Substitutions in a minibinder against an Acidocella DUF2147 protein

The starting design was an 89-residue minibinder with three helices and long loops, set against a DUF2147 domain-containing protein from Acidocella. All complexes were computer models, and every binding outcome was predicted from them rather than measured.

Target sequence: MEMQAFTFRRLAIFLPALAAGALLGAPASAQPSPQGWWLDQTGKAGIEIAPCGADLCGKIEWLRAPLDAQGKPKTDIHNSNAALQNRPLCGLPILGRFTPDGPGSWKGGWIYDPENGKTYKSVMHLAADGTLHVRGYVGIPLLGRSETWTRLPAPPTPCAGG

Starting design: SSNDDPFFRVPGGFTLAQLRYELENDDDDDEDEYSNEEFLQALYDQYIADGGEPAPEDKVIITQDIIQKVVREKAGFSNIFGDPDDDDQ

This is the structural model for those sequences.
């Protein structure tokens, strides 16, 4: 598979012991980043993505409809663990553990789907047009589904924490 | 619904044999709760349901459409926040 040879050998590209070896570190400040605020594909949620150690993590920052039919904050009602079903959706961590995987790409993450209560393995790609492609999958990334999130130019009003 | 997904690089699909090889050689598959055999069988069953003829795994073509039907049914994928037009009750 062409991709594994690419990802495993970037450091070895050329180490004929010239100064190039000292320069193989990625200039992190030069790459575009998924950090910031995003509107999910449905328009129902604003997601903040931020560093968590060396990784990227994300949480629900805003909901279009933050209250249920009884006027109470929406909770994680589809979680398979009944002890977690009362967690507010506002502020809920929904993605994490993403690490860089070359230009514009991040891997090794997880994403939680509060609509069905399931967590999937995940990768992300920041496209040239500024959209974030987020893929949840089982097994290998081919066995999955992608969403396209759009960047919000400013932090949304945080929904009321639980 | 389009072939412009940045995570998809083989637009014609895969043989079932190729998918088996990729699943068996995935470095991260020890964290999955789903059986590789169960997924491969579901892909084949969907291929047959779509009108494919029985064939050896190296002749069975699994298209993106077949993959999407199976991952939706088997893994439960949905839009993370539901349908854009639904009122979330």
């Amino acid at each position: 598979m062409e991709m594994q040879a690419f990802t495993f050998r970037r450091l070895a590209i050329f180490l004929p012991a010239l100064a190039a070896g000292a320069l193989l570190g990625a200039p992190a400040s030069a790459q575009p980043s998924p950090q910031g605020w995003w509107l999910d594909q449905t328009g129902k949620a604003g997601i903040e993505i931020a560093p968590c150690g060396a990784d990227l993590c994300g949480k629900i920052e805003w909901l279009r409809a933050p209250l249920d039919a009884q006027g109470k904050p929406k909770t994680d009602i589809h979680n398979s663990n009944a002890a977690l079903q009362n967690r507010p959706l506002c502020g809920l961590p929904i993605l994490g553990r993403f690490t860089p995987d070359g230009p514009g790409s991040w891997k090794g993450g997880w994403i939680y789907d509060p609509e069905n209560g399931k967590t999937y393995k995940s990768v992300m790609h920041l496209a040239a047009d500024g959209t974030l492609h987020v893929r949840g999958y089982v097994g290998i990334p081919l066995l999955g589904r992608s969403e396209t999130w759009t960047r919000l130019p400013a932090p949304p009003t945080p929904c009321a924490g639980g | 619904s389009s072939n412009d997904d940045p995570f998809f690089r083989v637009p014609g699909g895969f043989t079932l044999a190729q998918l088996r090889y990729e699943l068996e050689n995935d470095d991260d598959d020890d964290e999955d709760e789903y059986s590789n055999e169960e997924f491969l069988q579901a892909l084949y069953d969907q291929y047959i349901a779509d009108g494919g003829e029985p064939a050896p795994e190296d002749k069975v073509i699994i298209t993106q459409d077949i993959i999407q039907k199976v991952v939706r049914e088997k893994a439960g994928f949905s839009n993370i926040f539901g349908d854009p037009d639904d009122d979330d009750q």

Binder Phe8, Phe14, Leu23, Phe39, Ile67 and Val71 gathered around the target's largely hydrophobic stretch from Val138 to Gly144. An acidic binder loop paired Asp26 and Asp32 with target Lys121. Beyond helix 3, the binder's tail ran along target Arg145 and Glu147 and placed its Phe81 against target Ala45, Ile47, Ile60 and Pro114. This design was the first reference, the running best from which each variant was made and against which it was judged.

Design 1. P6E+D32N+I80L left predicted binding about unchanged. All three sites lay in binder loops. Glu6 gave up the proline's packing on target His125 and His133, and Asn32 lost both the salt bridge to target Lys121 and the hydrogen bond to Gly139. Leu80 kept the isoleucine's partners and also reached target Trp149. The losses may have been minor or offset by gains, and the reference stayed.

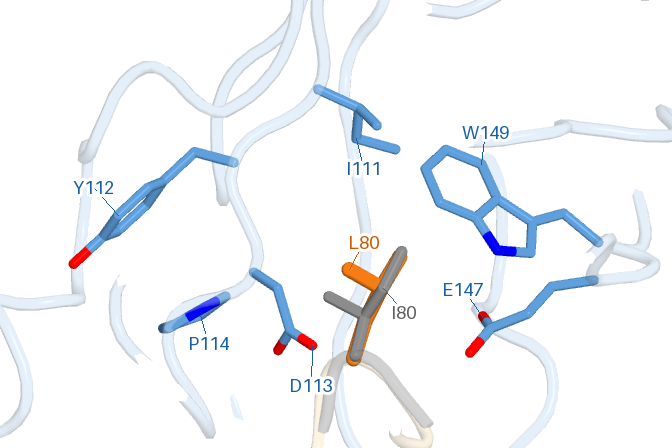
I80L near target Ile111, Asp113 and Trp149, with the old side chain gray, the new one orange and target residues blue. Throughout, dashed lines are the polar contacts of just the one model drawn; a bond that most other predictions lack is treated as absent in the text.

Design 2. With F7R+F8Y+F39I, predicted binding was much stronger. In the binder's N-terminal loop, Arg7 traded broad aromatic packing for contact with target His125 alone, including a hydrogen bond. Tyr8 kept target Leu142 and added Arg135 and Pro141, while Ile39 in helix 2 still met target Val138. More polar side chains may suit the partly polar surface around His125 and Arg135, though no substitution was tested alone. All three entered the reference.

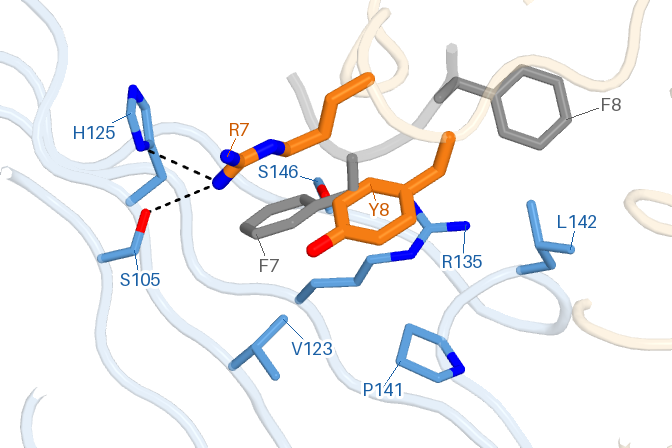
F7R+F8Y beside target His125, Arg135, Pro141 and Leu142.

Design 3. D4Y+E33W+N79K was predicted to be very harmful. Among these loop residues, Tyr4 lost the aspartate's salt bridge to target Arg135 and hydrogen bond to Ser146. Lys79 lost the hydrogen bond to target Arg145 and brought a like charge toward it. Trp33 gained contacts with target Lys118 and Thr119, apparently too little to compensate, and the set was dropped.

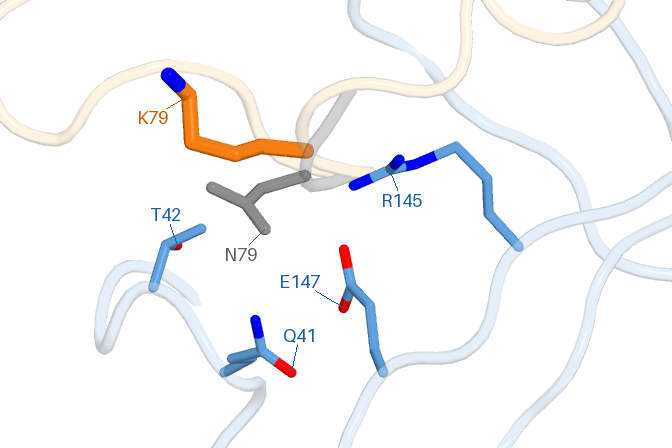
N79K with target Gln41, Thr42, Arg145 and Glu147.

Design 4. F81S alone made predicted binding much weaker. The binder's tail phenylalanine had nestled among target Ala45, Ile47, Ile60 and Pro114. With serine, the binder could not be placed reliably, so no new contacts could be read. A small polar side chain probably left this hydrophobic site unfilled. Phe81 was retained.

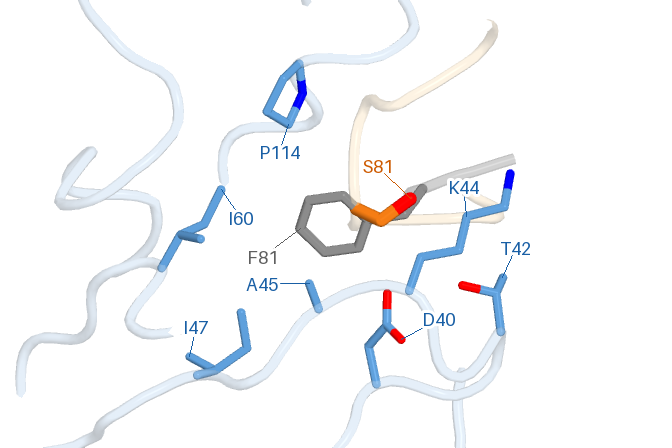
F81S among target Ala45, Ile47, Ile60 and Pro114.

Design 5. For D26E+S78L+I80L, predicted binding was far weaker. Glu26 kept the acidic loop's charge but lost target Lys121 and Ile140. In the tail, Leu78 spread onto target Ile111, Asp113, Gly136 and Glu147, while Leu80 left Ile111. The binder shifted, and its Asp32 also lost the salt bridge to Lys121. Since I80L had appeared in a harmless set, the longer acid or crowding at position 78 seemed likelier causes. None was kept.

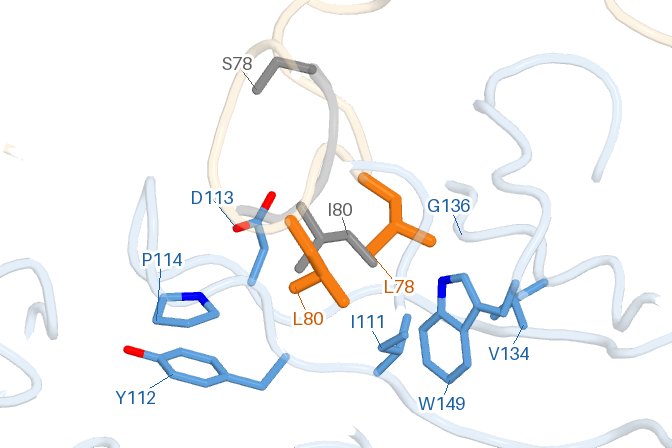
S78L+I80L near target Ile111, Asp113, Gly136 and Trp149.

Design 6. A75F was predicted to be helpful. At the end of binder helix 3, the reference's alanine had offered only a backbone hydrogen bond to target Tyr120. Phenylalanine preserved that bond and laid its ring against target Val138, probably burying more hydrophobic surface. This became the reference.

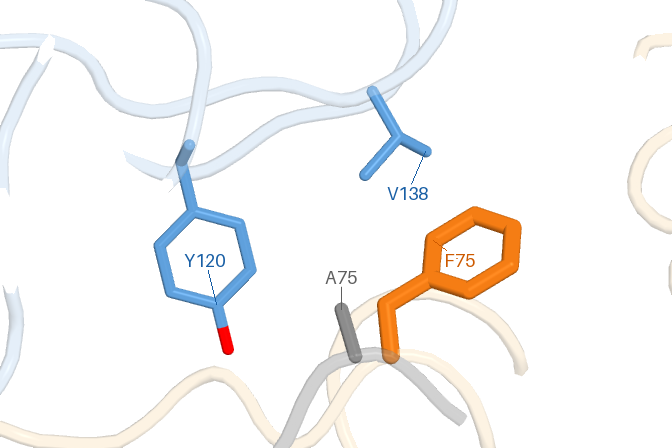
A75F beside target Tyr120 and Val138.

Design 7. I67W+D86E+D87Y weakened predicted binding. Trp67 in helix 3 met target Leu142 and Leu143 as isoleucine had, finding no new partner for its bulk. In the tail, Glu86 lost a backbone hydrogen bond to target Lys44, and Tyr87 lost the salt bridge to target Arg64. Either crowding or the lost polar contacts could have contributed. The reference stood.

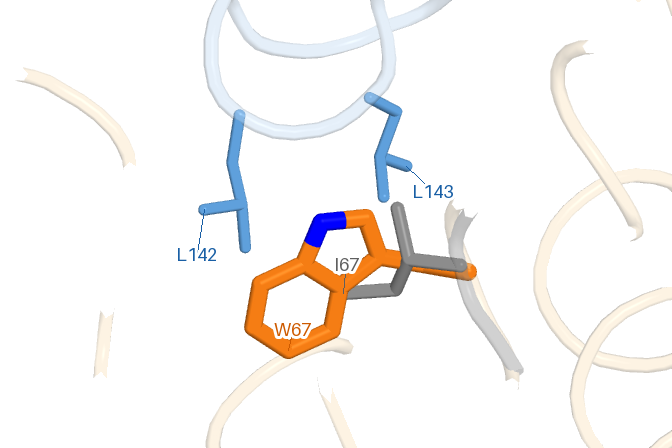
I67W against target Leu142 and Leu143.

Design 8. Predicted binding was much weaker with E31D+G76I+I80L. In the reference's loops, Glu31 had paired with target Arg97, the Gly76 backbone had bonded to target Asn116, and Ile80 had rested on target Ile111, Asp113 and Glu147. The variant gave no trustworthy arrangement to compare. A branched residue may have hindered the turn out of helix 3 that glycine allowed, but this was not isolated. The set was discarded.

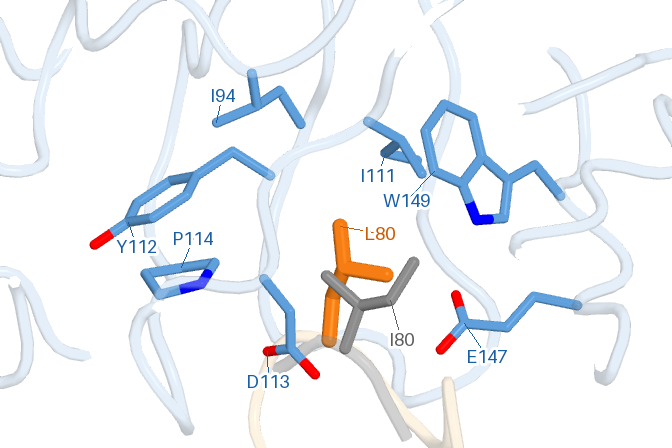
I80L with target Ile111, Asp113, Glu147 and Trp149.

Design 9. D32S+V71A+F75Y was predicted to be strongly harmful. Ser32 lost the acidic loop's links from that position to target Lys121, Val138 and Gly139. In helix 3, Ala71 hardly reached target Leu143 and Gly144, whereas Tyr75 kept the phenylalanine's contacts. Removing the charge at position 32 had been tolerated in design 1, which tentatively pointed to the lost valine packing. Nothing was carried forward.

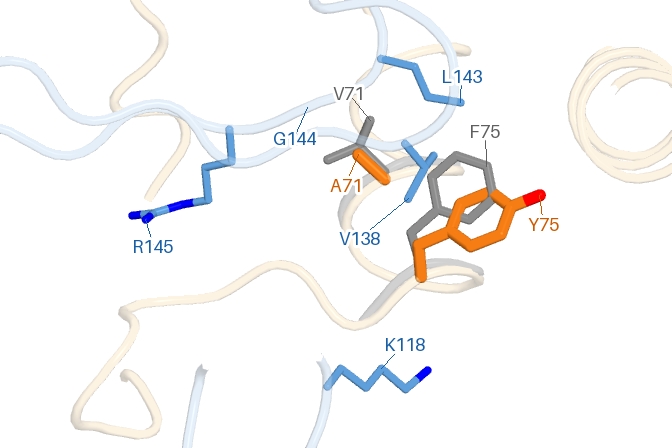
V71A+F75Y near target Val138, Leu143 and Gly144.

Design 10. F75I gave far weaker predicted binding. Isoleucine made a backbone hydrogen bond to target Arg145 in place of Tyr120 and no longer covered Val138. Nearby binder Phe77 also lost target Tyr137 and Gly144. Alanine, phenylalanine and tyrosine had all supported the Tyr120 bond, suggesting that branching next to the backbone fitted this helix end poorly. Phe75 stayed.

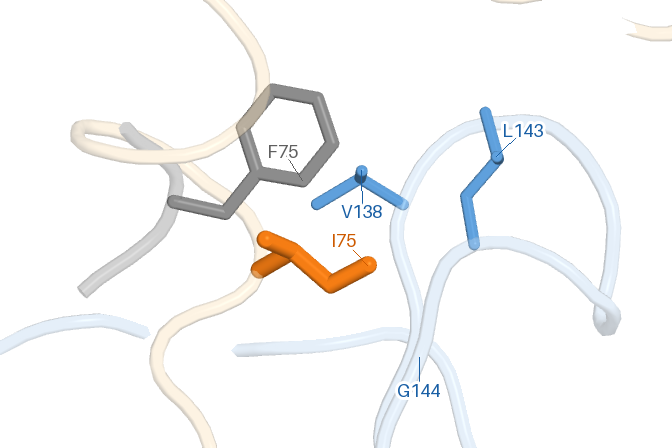
F75I with target Val138, Leu143 and Gly144.

Design 11. D5I was predicted to be harmful. The binder's loop aspartate had hydrogen-bonded to target Ser146, which an isoleucine side chain cannot do, and Ile5 found no lasting contact. Binder Asp4, Arg7 and Tyr8 also lost contacts, so Asp5 may have helped position the N-terminal loop. It was retained.

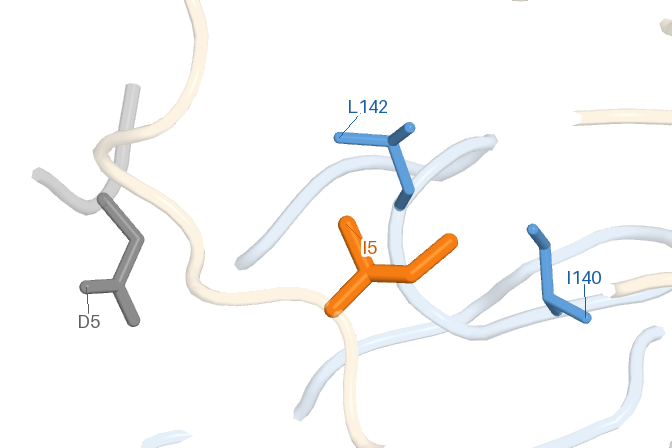
D5I with target Ile140 and Leu142, the old binder overlaid on the new pose.

Design 12. D30E+F77L+I80F strengthened predicted binding. Glu30 in the acidic loop only brushed target Lys121. In the tail, Leu77 kept target Tyr120, Gly136 and Gly144 but released Tyr137 and Arg145, while Phe80 met the same partners as isoleucine. Binder Asp87 gained contacts with target Ala65 and Lys74. Redistributed bulk may have seated the tail better, though the contacts singled out no cause. This became the reference.

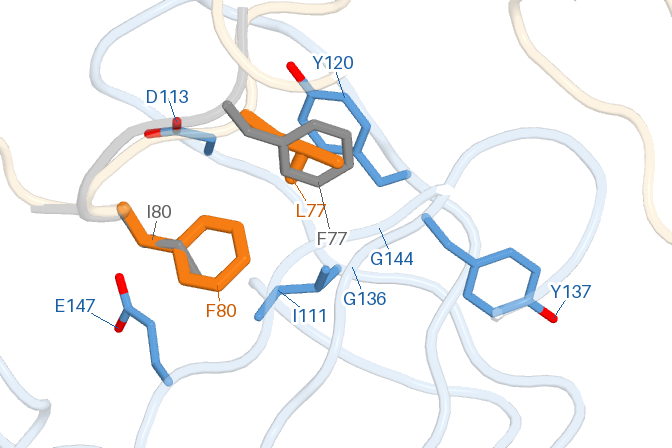
F77L+I80F among target Ile111, Asp113, Tyr120, Gly136 and Glu147.

Design 13. E33D was predicted to be harmless, with no clear benefit. The binder's loop glutamate had only grazed target Lys118 and Thr119, and the shorter aspartate still grazed Thr119. There was apparently little to lose, and the reference was unchanged.

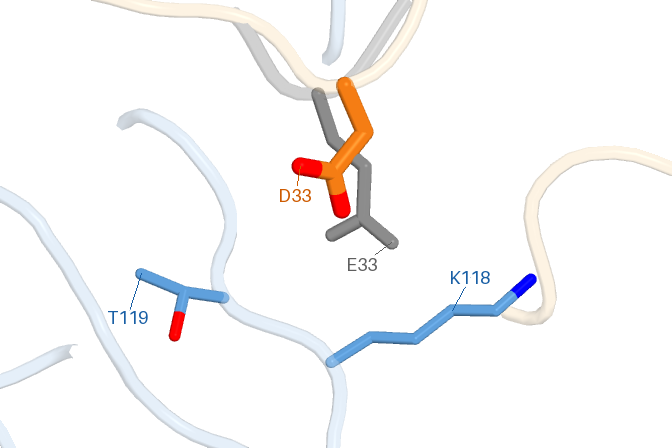
E33D beside target Lys118 and Thr119.

Design 14. After F14Y+E22M+D87Q, predicted binding was about the same. The binder's loop residue Tyr14 stayed on target Leu142, and Met22 in helix 1 added hydrophobic contact with target Ile140. Gln87 lost the tail's links to target Arg64, Ala65 and Lys74. These effects may have cancelled or each been small. The set was not adopted.

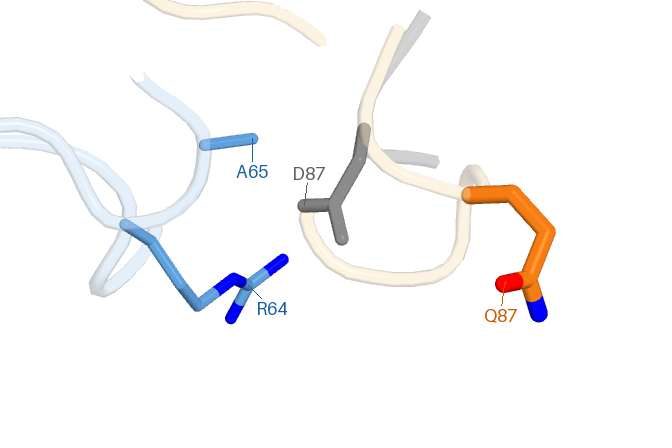
D87Q near target Arg64 and Ala65.

Design 15. F75Y+D87E+Q89Y made little difference to predicted binding. Tyr75 again preserved the contacts with target Tyr120 and Val138, consistent with either ring fitting there. Glu87 lost the aspartate's contacts, while terminal Tyr89 leaned on target Lys74. The tip of the tail seemed adaptable, and the reference stayed.

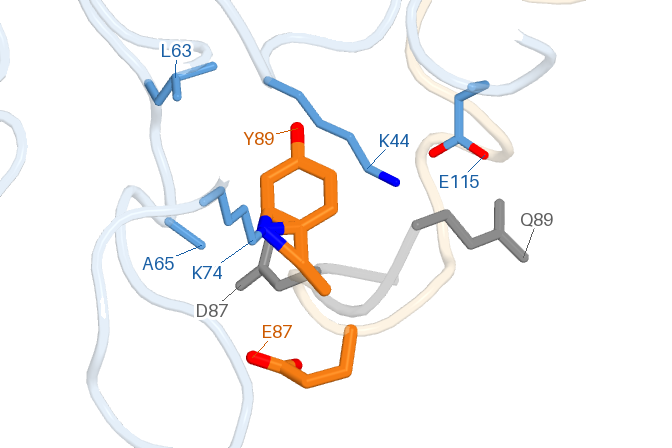
D87E+Q89Y with target Lys44, Ala65 and Lys74, the old binder overlaid on the new pose.

The best overall was design 12, carrying F7R+F8Y+D30E+F39I+A75F+F77L+I80F. Its interface was modelled with confidence, and its predicted binding was much stronger than that of the starting design.

Final design: SSNDDPRYRVPGGFTLAQLRYELENDDDDEEDEYSNEEILQALYDQYIADGGEPAPEDKVIITQDIIQKVVREKFGLSNFFGDPDDDDQ

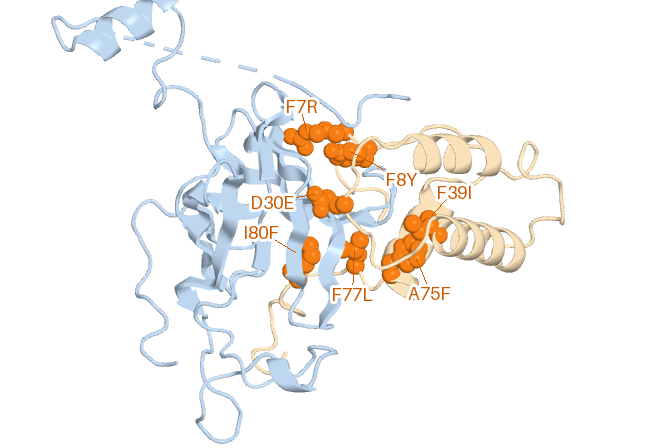
The final complex, with the target pale blue, the binder pale orange and side chains that differ from the start as orange spheres.

The predictions favored hydrophobic anchors surrounded by polar contacts. Single substitutions gave the clearest support to binder Phe81 in the site around target Ile47 and Ile60, an aromatic ring at binder position 75 over target Val138, and binder Asp5 bonded to target Ser146.

Grouped substitutions favored binder Arg7, Tyr8 and Ile39 together, and Glu30, Leu77 and Phe80 together. Less directly, they supported keeping binder Val71 against target Leu143, Asp4 and Asp26 opposite target Arg135 and Lys121, Asn79 beside target Arg145, and small residues at binder positions 76 and 78. The predictions disfavored serine at binder position 81 and isoleucine at 75 or 5. Added bulk at 67 or 78 appeared only in sets with weaker predicted binding, whereas modest changes at 14, 33 and the tail's tip were tolerated.